Varying a minibinder against a Flavobacterium DUF4168 protein

The surface this binder covers on its target, a DUF4168 domain-containing protein from Flavobacterium, is mostly one face of a long helix, with a few residues from nearby loops and helices. Small hydrophobic and polar side chains lie there among lysines and arginines. Structures and outcomes alike are computed here, with no assay behind them.

Target sequence: MKKSFFLISLIALMTLTSCRVTKTITMINAKSNAAETEVEFIKHKITSISFLPLSEEQEEIAIGIWKKEKEQLEKNRLKKNSEIARVIFQSENEFRSILTPEQLQEYKAEYNDSMITKYFLSNRAMNEIKRIYKLEGEIR

Starting minibinder, 70 residues: MSEEEVFERKFQKMVEDLAAESPANAEFVQILRIGRAYSLGSGKFTDDEILDFLKDEVESFYEDVREAQQ

Structure prediction before any mutation:
């Protein structure tokens, strides 16, 4: 079995069709995250951004944002992708809004143009879901 | 017929219909196969849930095609 060939073919396809592949994986990840417990979801969010130093106040606000996100994901897990996309788009923008300009720059540098993220959205993912699902609001 | 066999038939029909419409759909068919493999590998979804995700992807693709033709 050539698992390397499958992975190479998958990566090549992703680079050729990245405008839809990133959105597809993003939406599947959001639905998968809806199946986690709230405790697991919050823990994974915190771990995923551990490279970014947040103040205690910022972390409290972020946890509130992510609890709301998780609640809405559970409510919409089996509904249309547009409903789920609106939830994660709004939650991502709310999280970005609590960051200082310096923190936001560092955050975007880590996730900028990333094709696949499980718990946070790259700029590419934000642009794709905004375009495809016609979401309102500027990407922060 | 088992649930797995029903899933495979429905998925295969979905991709066959897309491929028959146009050779230009070949890349999108591969996106659907990637989505299927990713969803199955996660272990977090039933077969019906996976089919619903893929159906939404097809609907979204057709929306994009229609908009591009305007």
């Amino acid at each position: 079995m050539k698992k390397s060939f499958f992975l190479i073919s998958l990566i090549a396809l992703m680079t050729l069709t990245s405008c839809r592949v990133t959105k597809t994986i993003t939406m599947i990840n959001a639905k998968s995250n809806a199946a986690e417990t709230e405790v697991e979801f919050i823990k994974h969010k915190i771990t995923s951004i551990s490279f970014l130093p947040l103040s205690e106040e910022q972390e409290e606000i972020a946890i509130g944002i992510w609890k709301k996100e998780k609640e809405q994901l559970e409510k919409n897990r089996l509904k249309k992708n547009s409903e789920i996309a609106r939830v994660i788009f709004q939650s991502e923008n709310e999280f970005r809004s609590i960051l200082t300009p310096e923190q936001l720059q560092e955050y975007k540098a880590e996730y900028n143009d990333s094709m696949i993220t499980k718990y946070f959205l790259s700029n590419r993912a934000m642009n794709e879901i905004k375009r495809i699902y016609k979401l309102e609001g500027e990407i922060r | 017929m088992s649930e797995e066999e029903v899933f495979e038939r429905k998925f295969q029909k979905m991709v066959e219909d897309l491929a028959a419409e146009s050779p230009a759909n070949a890349e999108f068919v591969q996106i659907l196969r990637i989505g299927r493999a990713y969803s199955l590998g996660s272990g977090k979804f039933t077969d019906d849930e996976i089919l619903d995700f893929l159906k939404d992807e097809v609907e979204s693709f057709y929306e994009d095609v229609r908009e591009a033709q305007q």

The binder meets this surface with helix 2, helix 3 and the loop between them. Each step alters the incumbent, the best design so far, and is compared with it. Replaced residues are always the binder's, and the residues they touch are the target's.

We begin with K44→Q/E49→W/F53→Y. In the loop, K44 forms a salt bridge with target E36 and a backbone hydrogen bond to R77. On helix 3, E49 pairs with target R77 and touches L78, while F53 rests on K31. The predicted verdict is reduced binding, so the starting design stays. The variant has no reliable modelled placement, and the three effects cannot be separated.

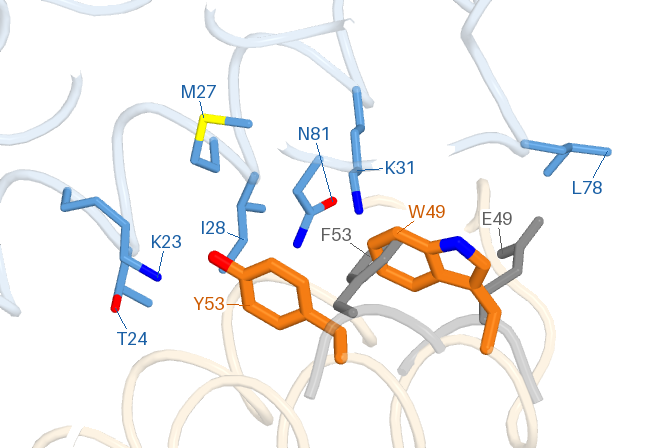
F53→Y/E49→W near target K31, L78 and N81, with old side chains gray, new ones orange and target residues blue. Each close-up shows one of several predicted models, with close polar atoms joined by dashes; the description keeps to bonds found in a majority of the models.

Next comes D64→E on helix 3, where the aspartate forms salt bridges with target R20 and R131. Binding is expected to increase greatly, and this variant becomes the incumbent. E64 keeps both bridges. Binder F53 gains contact with target M27 and N81, including a backbone hydrogen bond to N81, while binder F61 eases away from R20. The extra methylene may let the acid reach the arginines with the helix better seated.

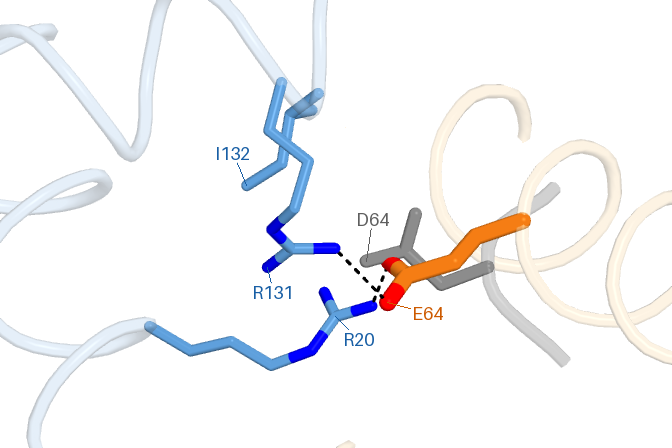
D64→E beside target R20, R131 and I132.

In E27→Y/F61→E/E64→D, the old E27 on helix 2 touches target L13 and hydrogen-bonds to T17. On helix 3, F61 grazes target R20, and E64 pairs with R20 and R131. If we introduce these replacements, we see much looser predicted binding and no dependable pose. Returning to aspartate undoes the previous gain and probably contributes, though the other two may also cost something.

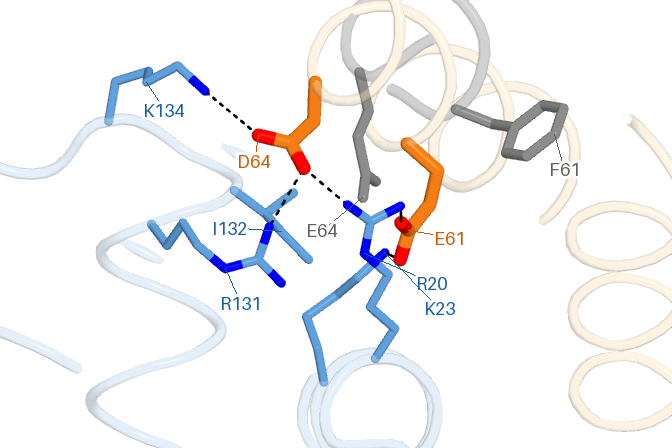
E64→D/F61→E near target R20, K23 and R131.

The step K44→M/F53→H/E67→W alters K44, now against target S32 and near the like charge of K118. It also alters F53, nestled among target T24, M27, I28, K31 and N81, and helix 3 residue E67, paired with target K134. What it does to modelled binding is reduce it sharply. M44 touches target A35 and E36, H53 keeps only K31, and W67 leans on K134. Binder D56 trades target K80 for K31. Thinner packing and altered charge pairing are both plausible causes.

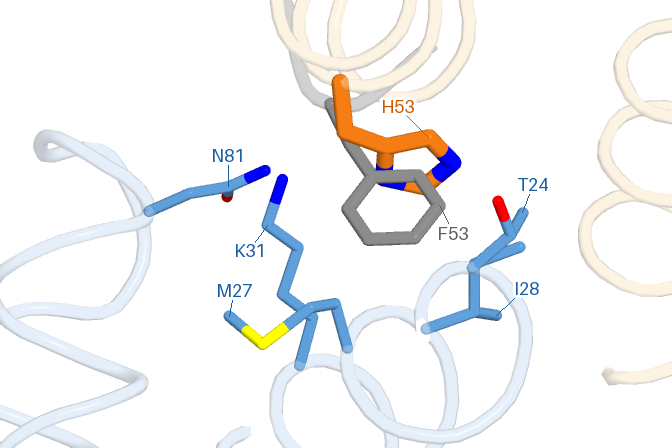
F53→H among target T24, M27, I28, K31 and N81.

Consider K44→T/D56→Q/E64→W. K44 lies against target S32, D56 on helix 3 pairs with K80 and bonds to the backbone of N81, and E64 bridges R20 and R131. The computed verdict is greatly reduced binding, with no trustworthy placement. Removing two acids that face basic residues is a likely cause, but no single replacement can be blamed.

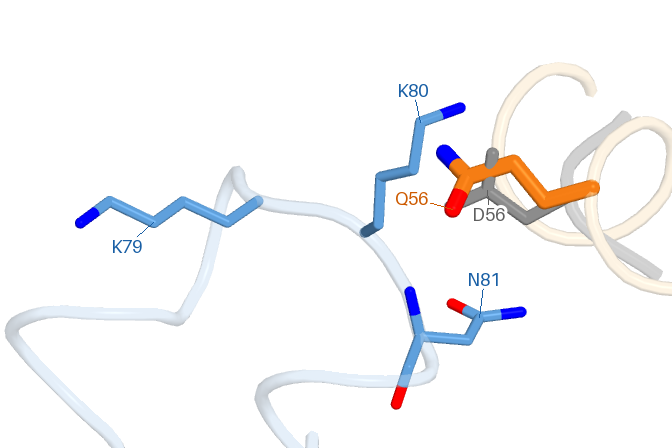
D56→Q near target K79, K80 and N81, with the variant laid onto the earlier design's pose.

E27→N changes only the glutamate that touches target L13 and hydrogen-bonds to T17. Binding is expected to decrease relative to the incumbent. N27 merely brushes target M14 and T17, suggesting that a shorter, neutral side chain engages this end of the helix less well.

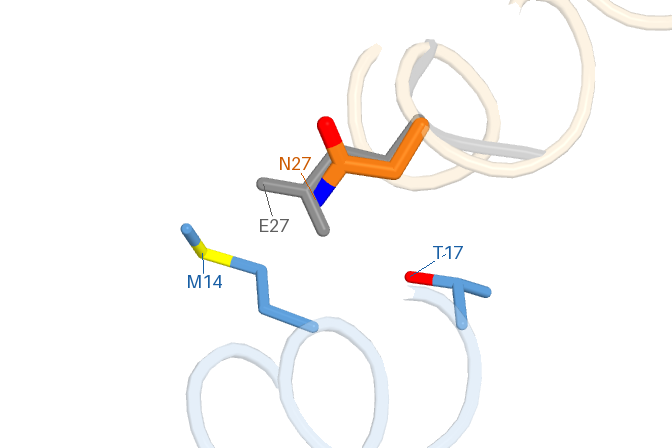
E27→N beside target M14 and T17, with the old binder laid onto the new pose.

E49→A replaces the helix 3 glutamate paired with target R77. With alanine in place, we see far looser predicted binding. A49 makes no lasting contact, binder D56 loses target K80, and binder F53 loses its backbone bond to N81. The bridge to R77 may therefore steady a whole stretch of helix 3.

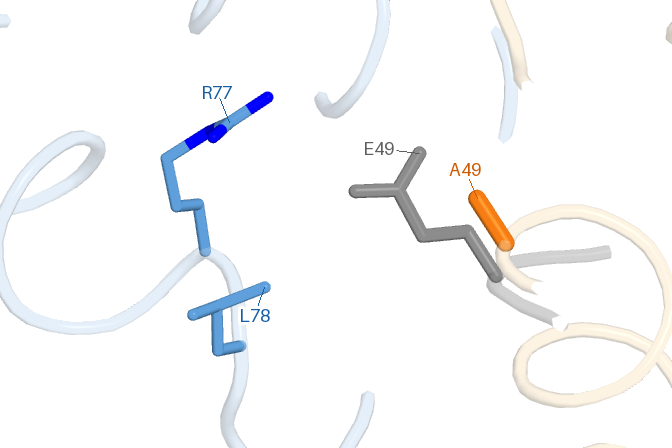
E49→A beside target R77 and L78.

On helix 2, I31→D changes a side chain lying against target R20 and T24. Its effect is to cut predicted binding severely, and no reliable pose emerges. Although an arginine is close, this spot probably calls for nonpolar packing against its stem, and burying a carboxylate is costly.

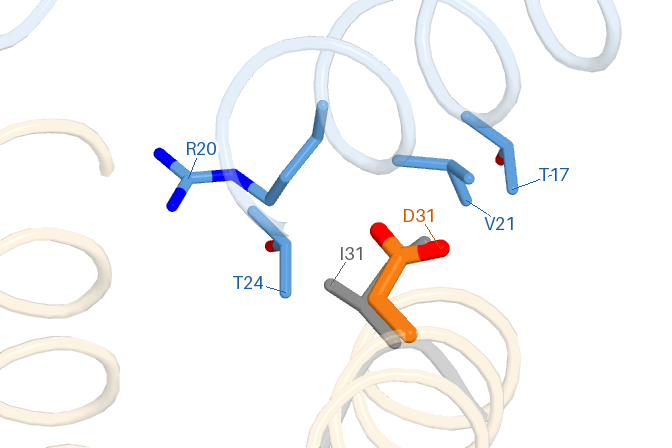
I31→D among target T17, R20, V21 and T24.

E49→Q returns to the partner of target R77, this time with an amide. The verdict is much weaker predicted binding. Q49 holds no steady contact, and binder F53 and D56 lose packing against target N81 and K80, although binder E57 gains a bridge to R20. Glutamine nearly matches glutamate in size, so this result and the alanine together point to a need for negative charge.

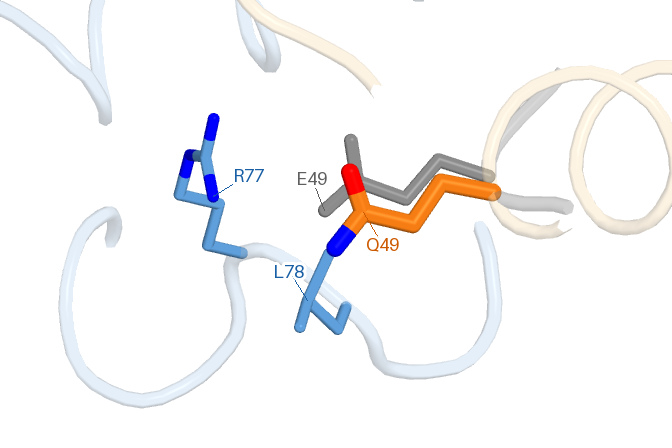
E49→Q beside target R77 and L78.

S60→E concerns a helix 3 serine that only skims target I132 and Y133. Binding is expected to increase, and the variant becomes the incumbent, carrying E60 along with E64. The glutamate forms a salt bridge with target K23, hydrogen-bonds to N81 and Y133, and lies against Y133. Its reach and charge apparently outweigh the contacts that binder F53 gives up with target T24, M27 and N81.

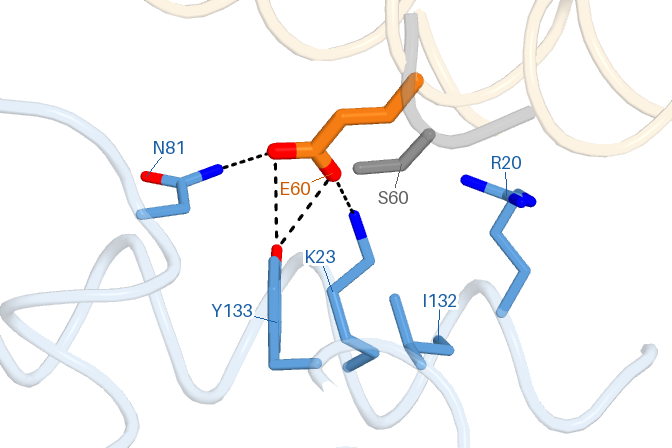
S60→E among target K23, N81, I132 and Y133.

With I31→Y, an aromatic ring replaces the isoleucine seated on target R20, V21 and T24. What we see is much looser modelled binding. Y31 keeps target R20 and V21 but touches T17 in place of T24. Taken with the aspartate, this suggests a site suited to a compact hydrophobic side chain.

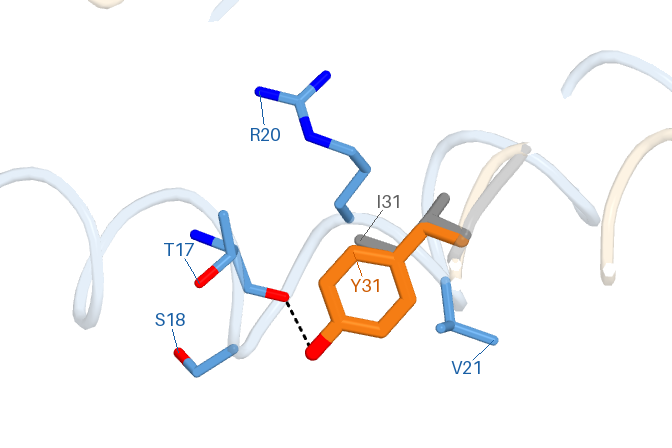
I31→Y near target T17, R20 and V21, with the old binder laid onto the new pose.

Now take S42→Q/K44→T/F61→Y. S42, late in helix 2, grazes target S32. K44 touches target S32 and A35 and makes a backbone bond to R77, and F61 just reaches R20. What this variant does to predicted binding is improve it, so all three replacements join the incumbent. Q42 hydrogen-bonds to target S32 and K118. T44 also bonds to S32 while keeping A35 and R77, and Y61 lightly meets L13, T17 and R20. The new hydrogen bonds may explain the gain, but the credit belongs to the set.

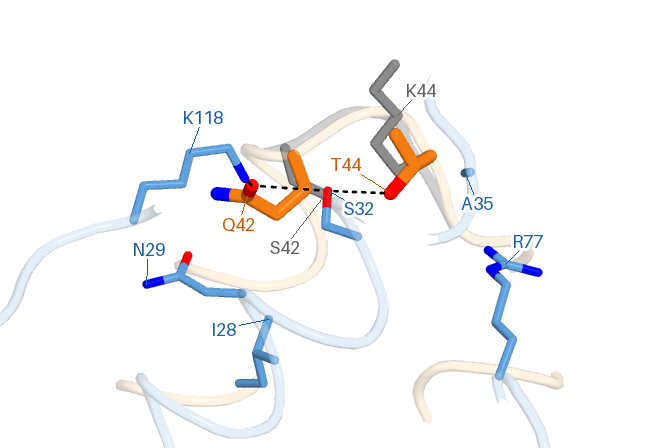
K44→T/S42→Q near target S32, A35, R77 and K118, with the old binder laid onto the new pose.

E27→I/I34→V/E60→F alters E27, bonded to target T17, and I34, a helix 2 residue at the edge of target V21 and I25. It also replaces E60, the partner of target K23, N81 and Y133. The computed verdict is a large loss of binding, without a dependable pose. Phenylalanine cannot supply the polar links of E60, which may be part of the reason.

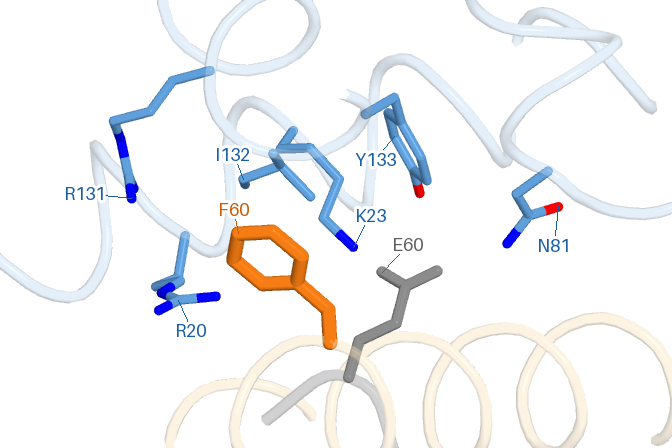
E60→F among target R20, K23, N81 and Y133.

Before I31→Y/G35→K/E67→W, I31 rests on target R20 and V21, G35 on helix 2 sits just off T24 and I28, and E67 scarcely meets K134. Binding is expected to fall steeply. The binder shifts, with Y31 bonding to target T24, K35 touching T24 and I28, and W67 finding no steady partner. Binder E27 and E57 lose hydrogen bonds to target T17 and T24. Added bulk on helix 2 may displace the binder, and Y31 is already unfavorable alone.

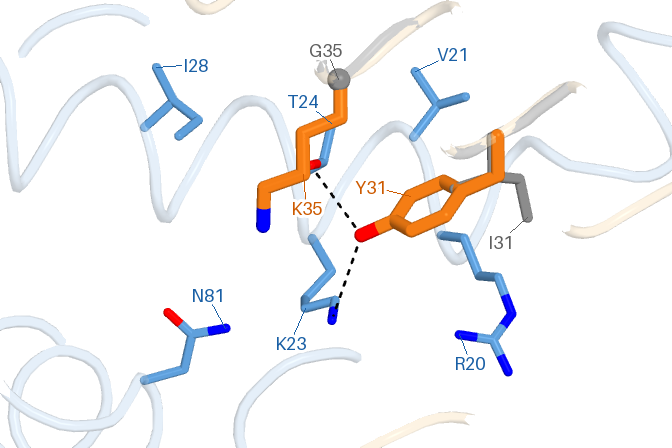
I31→Y/G35→K near target R20, T24 and I28, with the old binder laid onto the new pose.

F28→E puts an acid where a helix 2 ring lies against target R20. If we introduce it, predicted binding loosens. E28 hardly reaches the arginine and forms no salt bridge, and binder E27 loses its bond to target T17. A flat ring probably suits this side of R20 better than another charge.

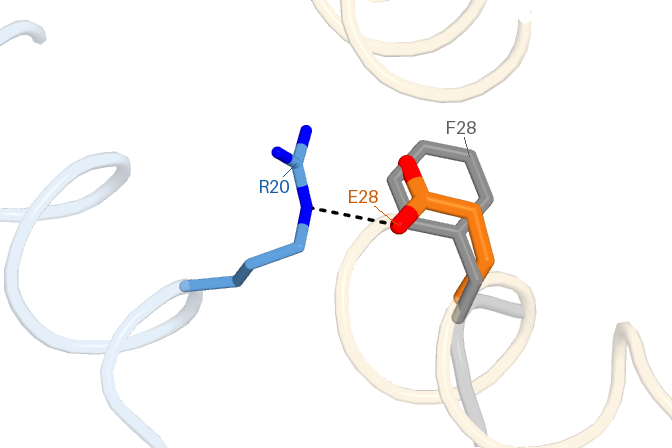
F28→E beside target R20, with the old binder laid onto the new pose.

V65→K replaces a helix 3 valine touching target L13. It does essentially nothing to predicted binding, and the incumbent keeps its valine. K65 has no lasting partner, and binder E27 loses contact with target T17. These peripheral contacts seem to matter little, so the T17 bond alone is unlikely to explain earlier losses.

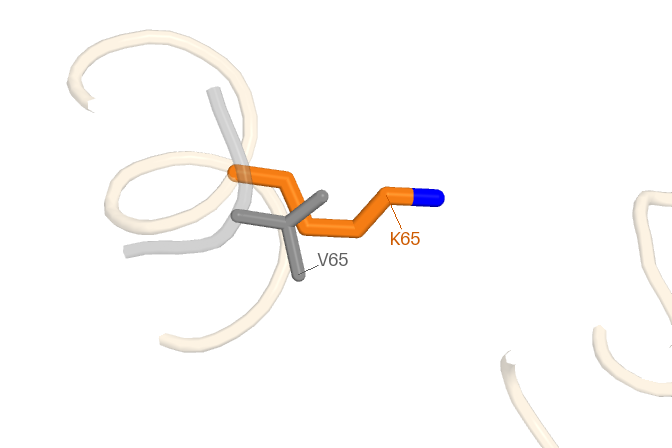
V65→K, with the old binder laid onto the new pose and no target residue close enough to draw.

In S39→L/F53→Y/E64→G, the old S39 on helix 2 brushes target I28, F53 rests on K31, and E64 pairs with R20. The verdict is greatly reduced binding in the prediction. L39 meets target I28 and Y53 keeps K31, but G64 holds nothing steadily. The pose shifts, parting binder F28 from target R20 and binder Q42 from S32. Glycine both removes the bridge and tends to weaken helices, though its share is not isolated.

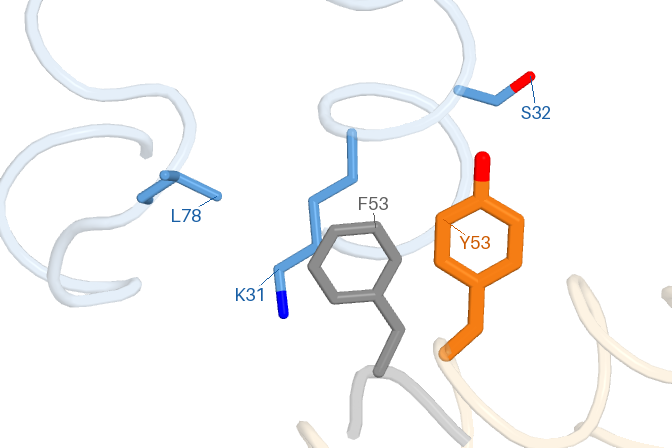
F53→Y near target K31, S32 and L78.

E27→H/F53→W/E64→M changes the partners of target T17, K31 and R20, respectively. Binding is expected to drop far below the incumbent's. The binder adopts a different pose, with H27 and M64 both on target T24 and W53 spread over K31, S32, A35 and L78. The larger ring's contacts apparently do not make up for the arrangement that is lost.

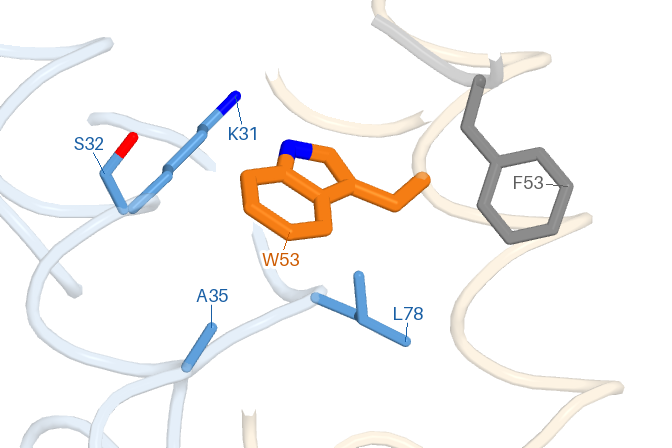
F53→W among target K31, S32, A35 and L78, with the old binder laid onto the new pose.

Q42→D/F45→I/Y61→A alters Q42, bonded to target S32 and K118, and the loop residue F45, which covers target I28, K31 and S32. Y61 has only glancing contacts. With these replacements we see far looser predicted binding. D42 keeps the S32 bond and forms a salt bridge with target K118, but I45 misses I28 and A61 has no steady contact. Binder T44 also loses target A35 and R77. A less well seated loop may outweigh the new bridge.

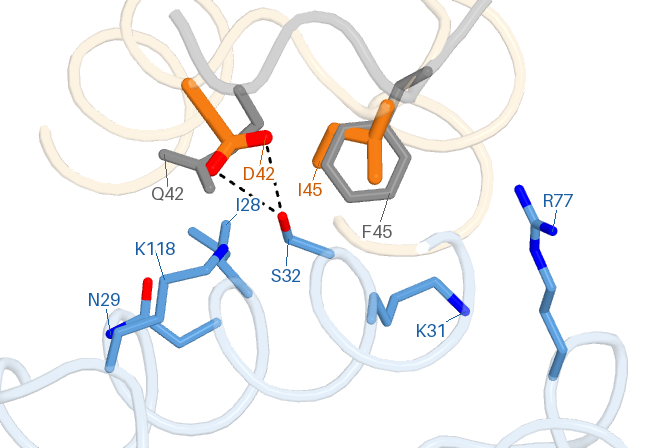
F45→I/Q42→D near target I28, K31, S32 and K118.

The best design overall carries S42→Q/K44→T/S60→E/F61→Y/D64→E. It has a confidently modelled interface and is predicted to bind far better than the start.

Final sequence: MSEEEVFERKFQKMVEDLAAESPANAEFVQILRIGRAYSLGQGTFTDDEILDFLKDEVEEYYEEVREAQQ

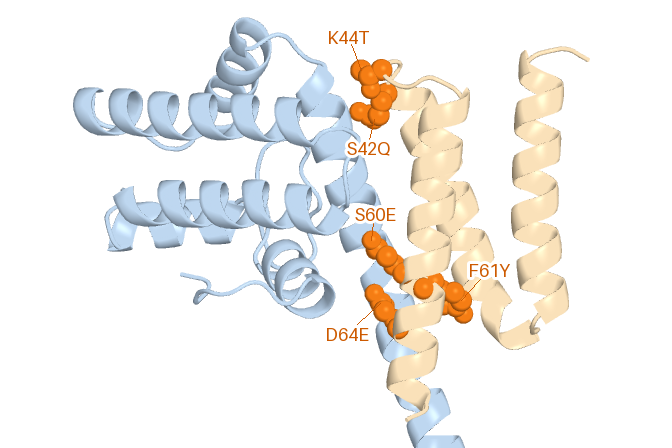
The whole final complex, with the target pale blue, the binder pale orange and side chains that differ from the start as orange spheres.

Against this target, the predictions favor a row of glutamates on binder helix 3: E49 for target R77, E60 for K23, N81 and Y133, and E64 for R20. Single replacements support each, pointing to charge at position 49, length at 64, and probably both at 60. Binder E57 adds bridges to target R20 and K23 but is untested.

On helix 2, they favor a compact hydrophobic residue at binder position 31 and an aromatic ring at 28, both against target R20, and glutamate over asparagine at 27. Binder Y38, also untested, covers target I25, I28 and N29. Around the loop, hydrogen-bonding Q42 and T44 suit target S32, while binder F45 and F53 rest on target K31, though the evidence for these four comes only from combined replacements. Binder position 65 tolerates lysine.

The predictions disfavor neutralizing the acids that face the target's basic residues, putting an acid or a large ring at binder position 31, and trading hydrophobic packing for a negative charge merely because an arginine is nearby.